# Replacements in a nanobody against a Thermococcus DUF5615 protein

The target is a DUF5615 domain-containing protein from Thermococcus.

Target sequence: MRYLLDENIPFSLYKELQKKYDVRRVQEIRRGLPDGEVLRIARKEERILVTLDKDFARLQLASRKVTVVLIDIHPPTPWKVTELFVNNIKIVEENLGKLILMREDKVIVL

Starting nanobody (VHH), numbered sequentially along the chain: QVQLQESGGGLVQAGGSLRLSCAASGSVSSDAAMGWYRQAPGKQREFVAISVEGFIFYAGSVKGRFTISRDNAKNTVYLQMNSLEPEDTAVYYCNVVQNGRDYWGQGTQVTVSA

Here is the predicted structure of the unmutated complex.
């Protein structure tokens, strides 16, 4: 599985995923990429986009092409974001092409 | 399985309002997303609005003019469309998403005259 991490995703999640997966970070491509361009890159490179930004959920629902994981926890502390994603990575990998909403107490596949 | 029935479309003059309804029948989860897409002649179907788990998302072109709302007891989603413009002319489709599957209605025509 290949991942694209949005700019606000904690470095600790990048480090964990990098151990086993091909992972890119948006800021390493270019800082300040528009959301539509981020999705085009994820689609072209067949990457799962991981984000904290609700706008990516809206864009995923509009196109239905890219796998998007929206982590919706508050506050999004690095440890909690990393734990939530890693504990639910199997659900993500079983639901490609969909929107996956991760909250503290549930994961919703759309 | 989920079946969807839209209503409320019609002809309206620019600046006017319409309220669309979509009733879902069958097994509808409380976690289901319910929303609206639209398709104008010769264009691709485009996202309008969706409601899921306390999130409400709008397309930029309708934000501030359209309001989605939902009655979970009736498994019904509504779209209040205000300040309608000729560019809003389209067939409006109800959409339900649950367990990663999409369900679509037959569509209701909205025509906005200048």

All structures and binding outcomes here are computed predictions, and none is measured.

## Mutant 1: I50R

The predicted verdict on I50R is greatly reduced binding. Binder I50, in CDR2, only grazes target L61, yet with arginine there the model finds no convincing way to seat the nanobody. That leaves no new contacts to read, but a long, charged side chain plausibly fits poorly beside this leucine. The starting design remains the running best.

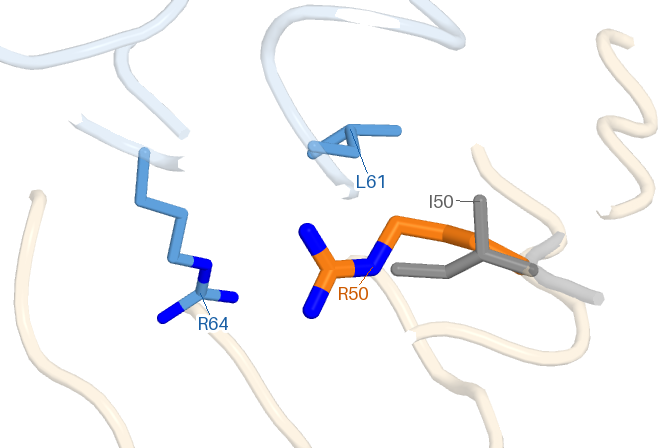
I50R near target L61 and R64, with the old side chain in gray, the new one in orange and target residues in blue. Dashes in these pictures mark polar contacts in a single prediction; the description keeps to bonds found in a majority of the models.

## Mutant 2: V52A and V97S

From what the model says, V52A with V97S likely diminishes binding. In CDR2, V52 rests against target L101 and L110, whereas alanine reaches only L110. In CDR3, V97 also meets L110, while serine makes no lasting contact. Hydrogen bonds from binder Y37 to the target L61 backbone and from binder N95 to target R64 disappear too.

Thinner hydrophobic cover over the target's strand leucines is a reasonable explanation, though the two replacements cannot be judged separately. Neither is kept.

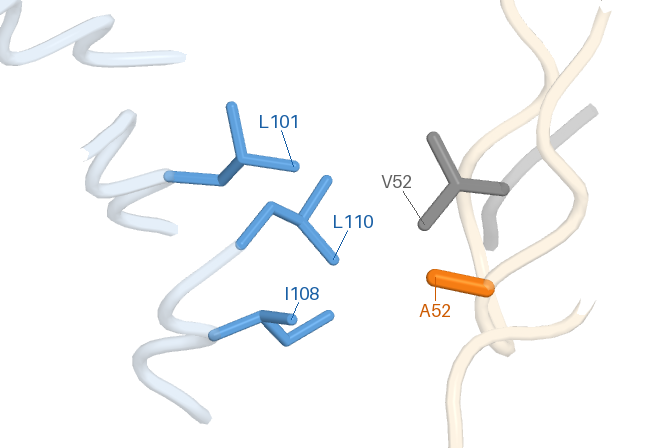
V52A with target L101, I108 and L110.

## Mutant 3: F55V

Adding F55V to the binder should leave binding about the same. The CDR2 phenylalanine lies against target K54, L70, D72 and L101, and valine only skims this area. Binder F57 picks up target L70 while losing R58, binder V52 loses target L101, and binder E53 loses its salt bridge to target R103. The ring at 55 appears less important than its contacts suggest. The running best is unchanged.

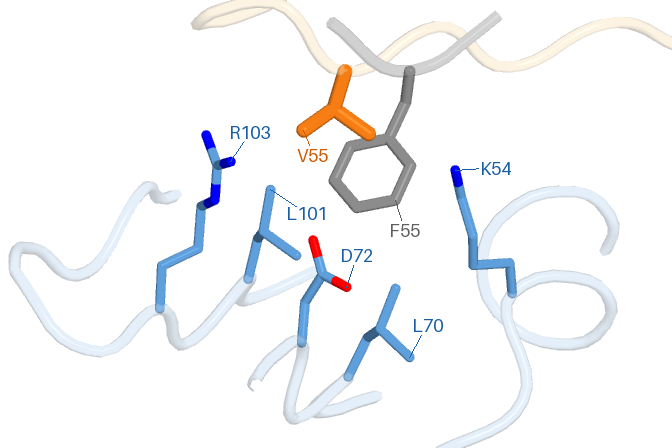
F55V with target K54, L70, D72, L101 and R103.

## Mutant 4: F55E and N95E

The computed verdict on F55E with N95E is reduced binding. Glutamate at 55 trades the ring's packing for salt bridges to target K54 and R103, but sits near the like charge of target D72. Binder E53 loses its own bridge to R103. In the framework, N95 hydrogen bonds to target R64, which E95 hardly reaches.

Repulsion from D72 or the lost hydrogen bond may outweigh the new salt bridges. The pair is dropped.

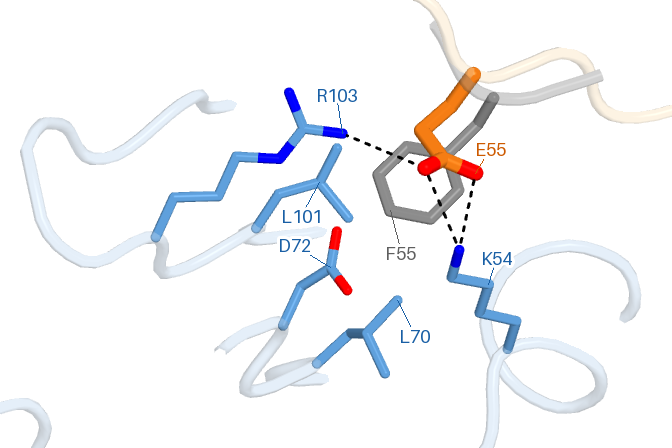
F55E with target K54, L70, D72, L101 and R103.

## Mutant 5: E53G and F57L

According to the model, E53G with F57L likely has little effect on binding. Glycine at CDR2 position 53 keeps the backbone hydrogen bond to target R103, but gives up the salt bridges to R103 and K106 and the packing on K106 and I108. Leucine at binder position 57 retains the ring's contacts with target K54, A57 and R58, losing L61.

Either the salt bridges contribute little or other changes offset their loss, such as binder I50 now meeting target L110. The starting design stays.

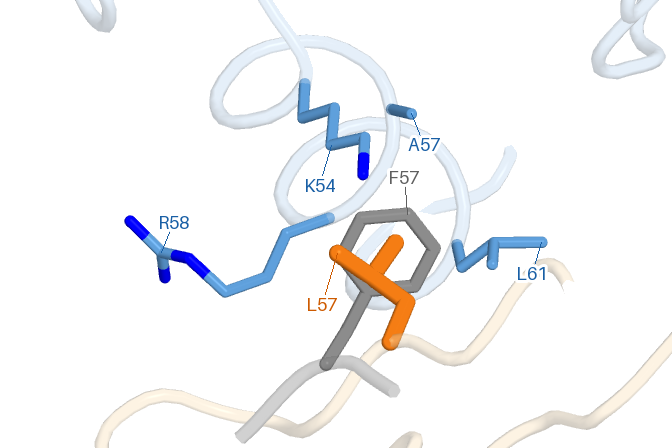
Binder F57L with target K54, A57, R58 and L61.

## Mutant 6: A33G

Adding A33G to the binder should make binding tighter. This CDR1 position only brushes target L110, as either alanine or glycine. Elsewhere, the hydrogen bonds from binder Y37 to the target L61 backbone and from binder N95 to target R64 are lost, as is the contact of binder V52 with target L101.

The contacts do not explain the gain, although removing a methyl group may free space or let the backbone adjust. A33G enters the running best.

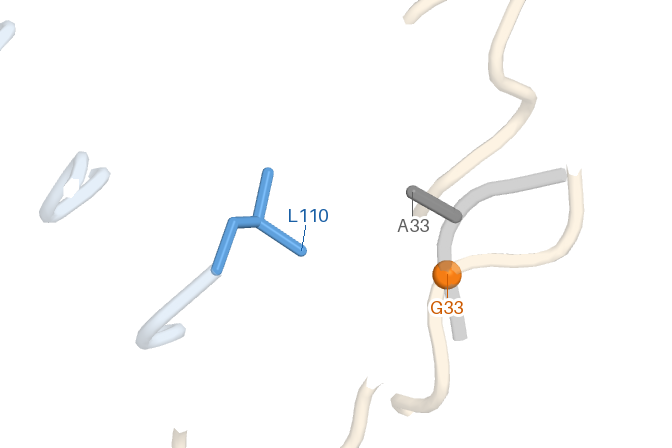
A33G beside target L110.

## Mutant 7: G100Y

The model's verdict on G100Y is reduced binding. In the running best, the backbone of CDR3 G100 hydrogen bonds to target K98 and to the backbone of target V109. Tyrosine leans on V109 but loses those bonds. Glycine can adopt backbone angles that are costly for other residues, which may be what lets the loop pair with the target strand. G100 is retained.

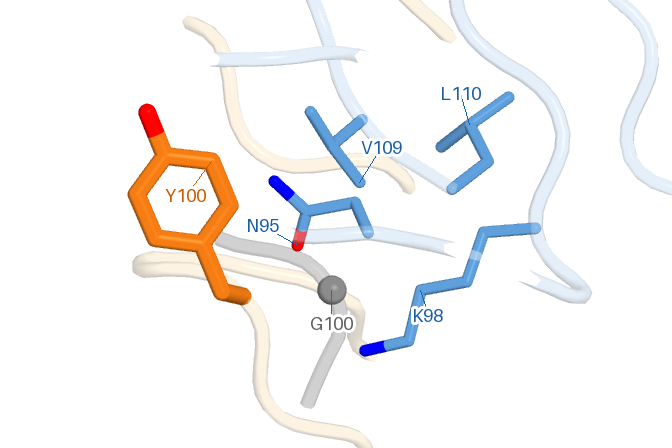
G100Y with target N95, K98, V109 and L110.

## Mutant 8: F55Q

From what the model says, F55Q likely leaves binding much as it is. The ring now contacts target K54, L70, D72, L101 and R103, while glutamine makes only glancing contact with K54, D72 and R103. With both a small hydrophobic residue and a neutral polar one tolerated, position 55 looks permissive. The replacement is not carried forward.

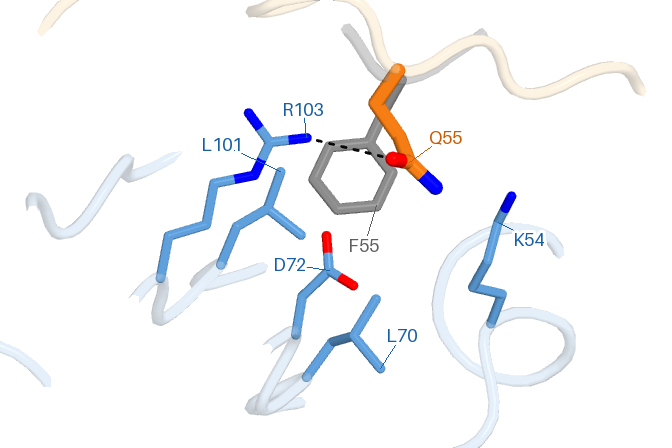
F55Q with target K54, L70, D72, L101 and R103.

## Mutant 9: G33R

Adding G33R to the binder should make binding far weaker. Glycine lies just within reach of target L110, and with arginine the model yields no reliable complex. The likely problem is bulk, perhaps compounded by a positive charge beside a hydrophobic surface. The running best keeps G33.

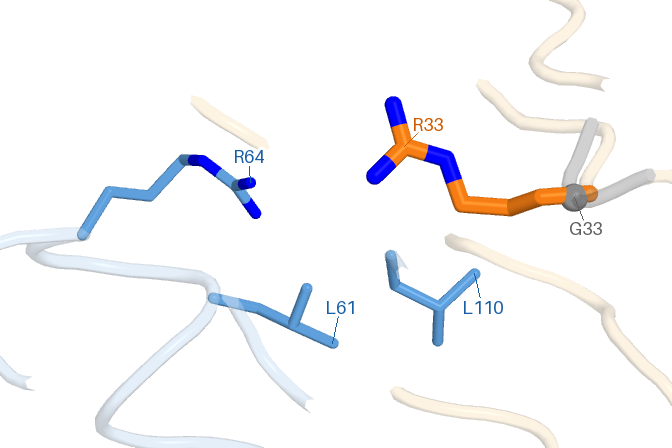
G33R with target L61, R64 and L110.

## Mutant 10: F57D

The predicted verdict on F57D is sharply reduced binding. Binder F57 covers A57, R58 and L61 on a target helix. Aspartate touches only R58, without forming a salt bridge, and binder E53 also loses contact with target I108.

New packing of binder I50 on target L61 and binder F55 on target A57 does not compensate. Despite its positive charges, this helix seems to favor a nonpolar partner at position 57. The replacement is dropped.

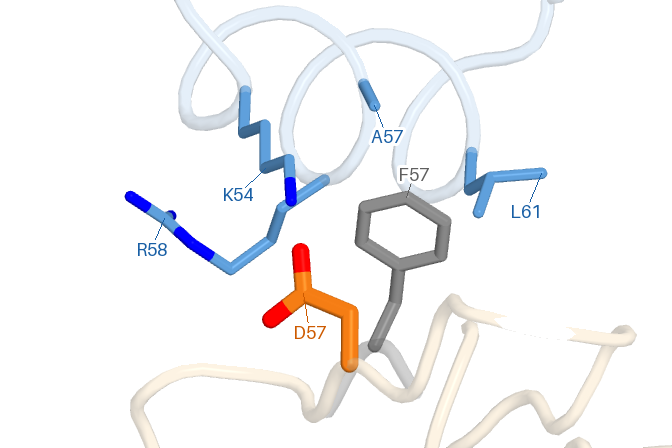
Binder F57D with target K54, A57, R58 and L61.

## Mutant 11: G33I

The model indicates that G33I likely diminishes binding by a wide margin. Isoleucine settles against target L110, which glycine only grazes. However, binder V97 loses L110, and binder G100 loses its hydrogen bonds to target K98 and V109. A larger side chain at 33 appears to crowd CDR3 off the strand, so the added hydrophobic contact may cost more than it brings. G33 stays.

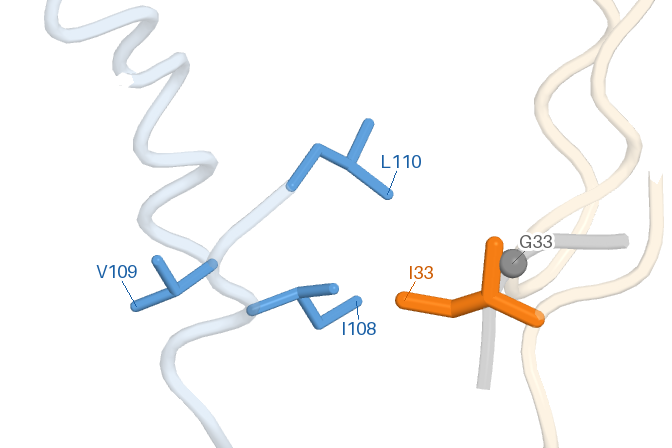
G33I with target I108, V109 and L110.

## Mutant 12: V97I

With V97I added, binding should be tighter. Both residues sit against target L110 from CDR3, but isoleucine has an extra carbon and may fill the space more completely. Binder Y37 regains its hydrogen bond to the target L61 backbone, binder I50 now packs against L61, and binder E53 meets target L101.

Binder F47 loses target L61 and binder F55 loses target D72, so the gain may also involve a small resettling of the interface. V97I joins A33G in the running best.

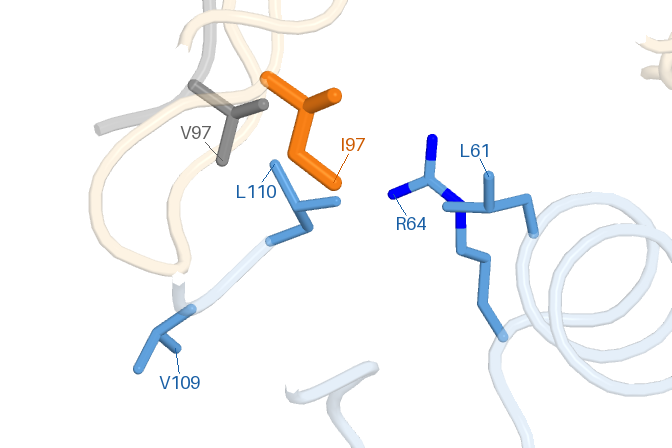
V97I with target L61, R64, V109 and L110.

## Mutant 13: G33M and Y58Q

The computed verdict on G33M with Y58Q is greatly reduced binding. Methionine makes fuller contact with target L110 than glycine does, while binder N99 loses its backbone pairing with target V109 and binder D31 comes away from target I108. In CDR2, position 58 scarcely reaches target R58 as either tyrosine or glutamine.

The pattern resembles G33I and suggests crowding at 33, although a contribution from Y58Q cannot be excluded. Neither is kept.

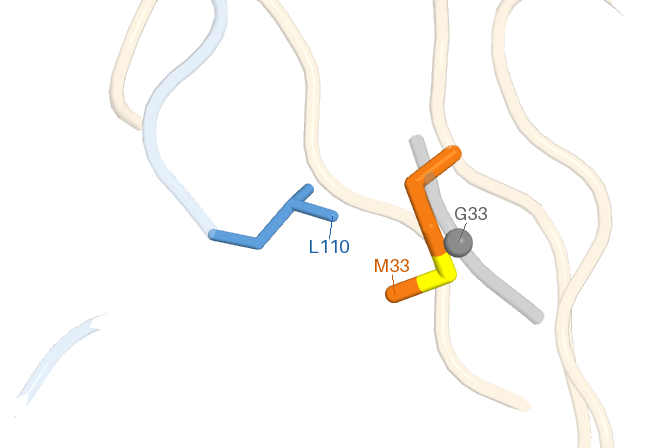
G33M beside target L110.

## Mutant 14: F55L and F57L

From what the model says, F55L with F57L likely enhances binding. Binder L55 keeps target K54 but loses L70. Binder L57 keeps target A57 and R58 but loses K54 and L61. Framework F47 regains target L61, while binder E53 loses its contact with target L101 and its salt bridge to R103.

These mostly thinner contacts do not explain the improvement. Leucines may fit along the helix more easily than two rings while keeping the surface nonpolar, but neither is tested alone. Both enter the running best.

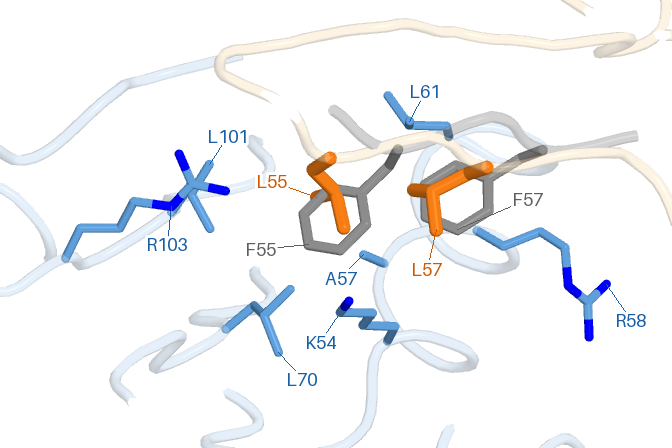
Binder F55L and F57L with target K54, A57, R58, L61, L70, L101 and R103.

## Mutant 15: E53L

Adding E53L to the binder should make binding no different to speak of. Leucine preserves the backbone hydrogen bond to target R103 and the packing on I108, losing only the salt bridge to K106. As with the mutant containing E53G, the charge at this CDR2 position seems dispensable. The running best keeps E53.

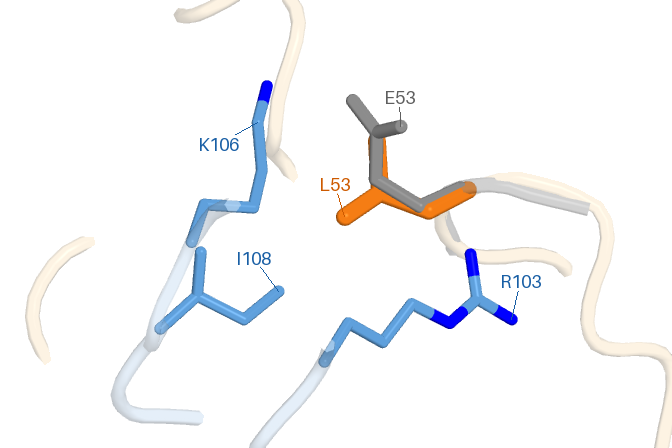
E53L with target R103, K106 and I108.

## Mutant 16: V28I

The predicted verdict on V28I is essentially unchanged binding. Neither valine nor isoleucine at this CDR1 position stays in contact with the target, so the extra carbon presumably has nothing to cover. The replacement is not kept.

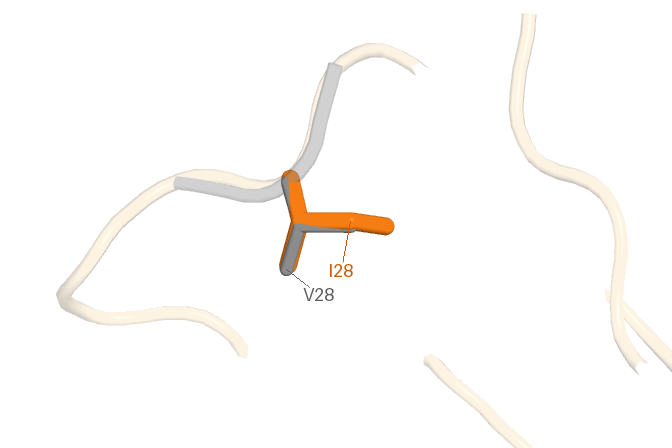
V28I, with no target residue near enough to be drawn.

## Mutant 17: G54E

According to the model, G54E likely has no appreciable effect on binding. Binder G54, in CDR2, has no consistent target contact. Glutamate forms a salt bridge to target R103 but also approaches the negative charge of target D72. Binder E53 meanwhile exchanges its backbone hydrogen bond to R103 for a salt bridge. The gains and costs plausibly cancel, and G54 stays.

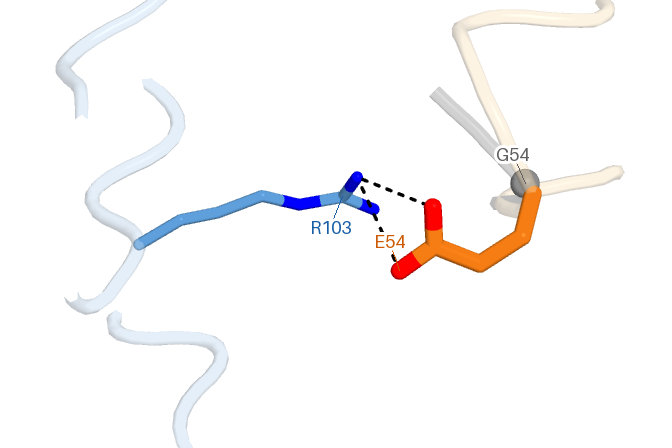
G54E beside target R103.

## Mutant 18: N99Y

With N99Y added, binding should stay about the same. This CDR3 residue pairs with target V109 through a backbone-to-backbone hydrogen bond, which tyrosine preserves. Binder D31 gains contact with target K106, to no evident benefit. A bond made by the main chain would explain why a different side chain is tolerated here. N99 is retained.

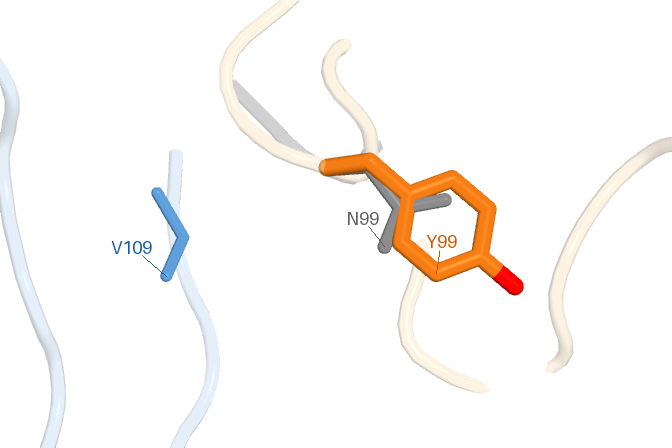
N99Y beside target V109.

## Mutant 19: I97L

The model's verdict on I97L is roughly unchanged binding. Leucine lies against target L110 just as isoleucine does. The two have the same size and differ in branching, which suggests that hydrophobic volume matters more than exact shape at this CDR3 position. I97 stays.

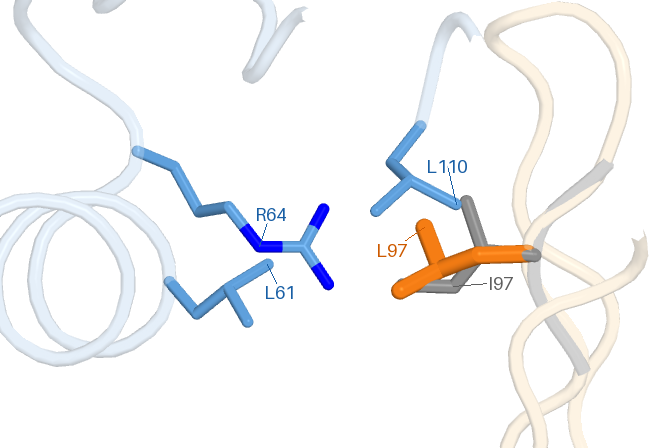
I97L with target L61, R64 and L110.

## The final design

The overall best is mutant 14, which carries A33G, F55L, F57L and V97I. It is predicted to bind far better than the starting nanobody, and its interface is modelled with confidence.

Final sequence: QVQLQESGGGLVQAGGSLRLSCAASGSVSSDAGMGWYRQAPGKQREFVAISVEGLILYAGSVKGRFTISRDNAKNTVYLQMNSLEPEDTAVYYCNVIQNGRDYWGQGTQVTVSA

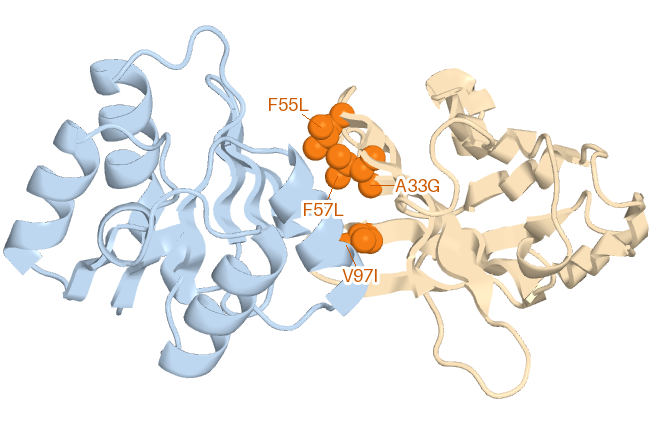
The whole final complex, with the target in pale blue, the binder in pale orange and the side chains that differ from the start as orange spheres.

## What this target wants from a binder

The predictions favor hydrophobic cover over target I108 and L110, supplied by binder V52 and by isoleucine or leucine at 97. Trimming 52 and 97 together is unfavorable. Along the same strand, the backbones of binder N99 and G100 pair with target V109. Position 99 accepts tyrosine, whereas 100 does better as glycine. Glycine is also favored at 33, probably because it leaves room for CDR3.

Against the target helix bearing K54, A57, R58, L61 and A62, the predictions favor leucines together at binder 55 and 57, with isoleucine retained at 50. Position 55 also tolerates valine or glutamine, while 57 appears to need a nonpolar side chain. In the final model, binder F47 lies on this helix and binder Y37 and D102 engage target R64, though none of these is tested by replacement.

The choices to avoid are a bulky residue at binder 33, arginine at 50, aspartate at 57, tyrosine at 100, and glutamates together at 55 and 95. Salt bridges from CDR2 to target K54, R103 and K106 bring no clear predicted benefit. The model instead favors well-fitted nonpolar side chains and an undisturbed backbone pairing between CDR3 and the target strand.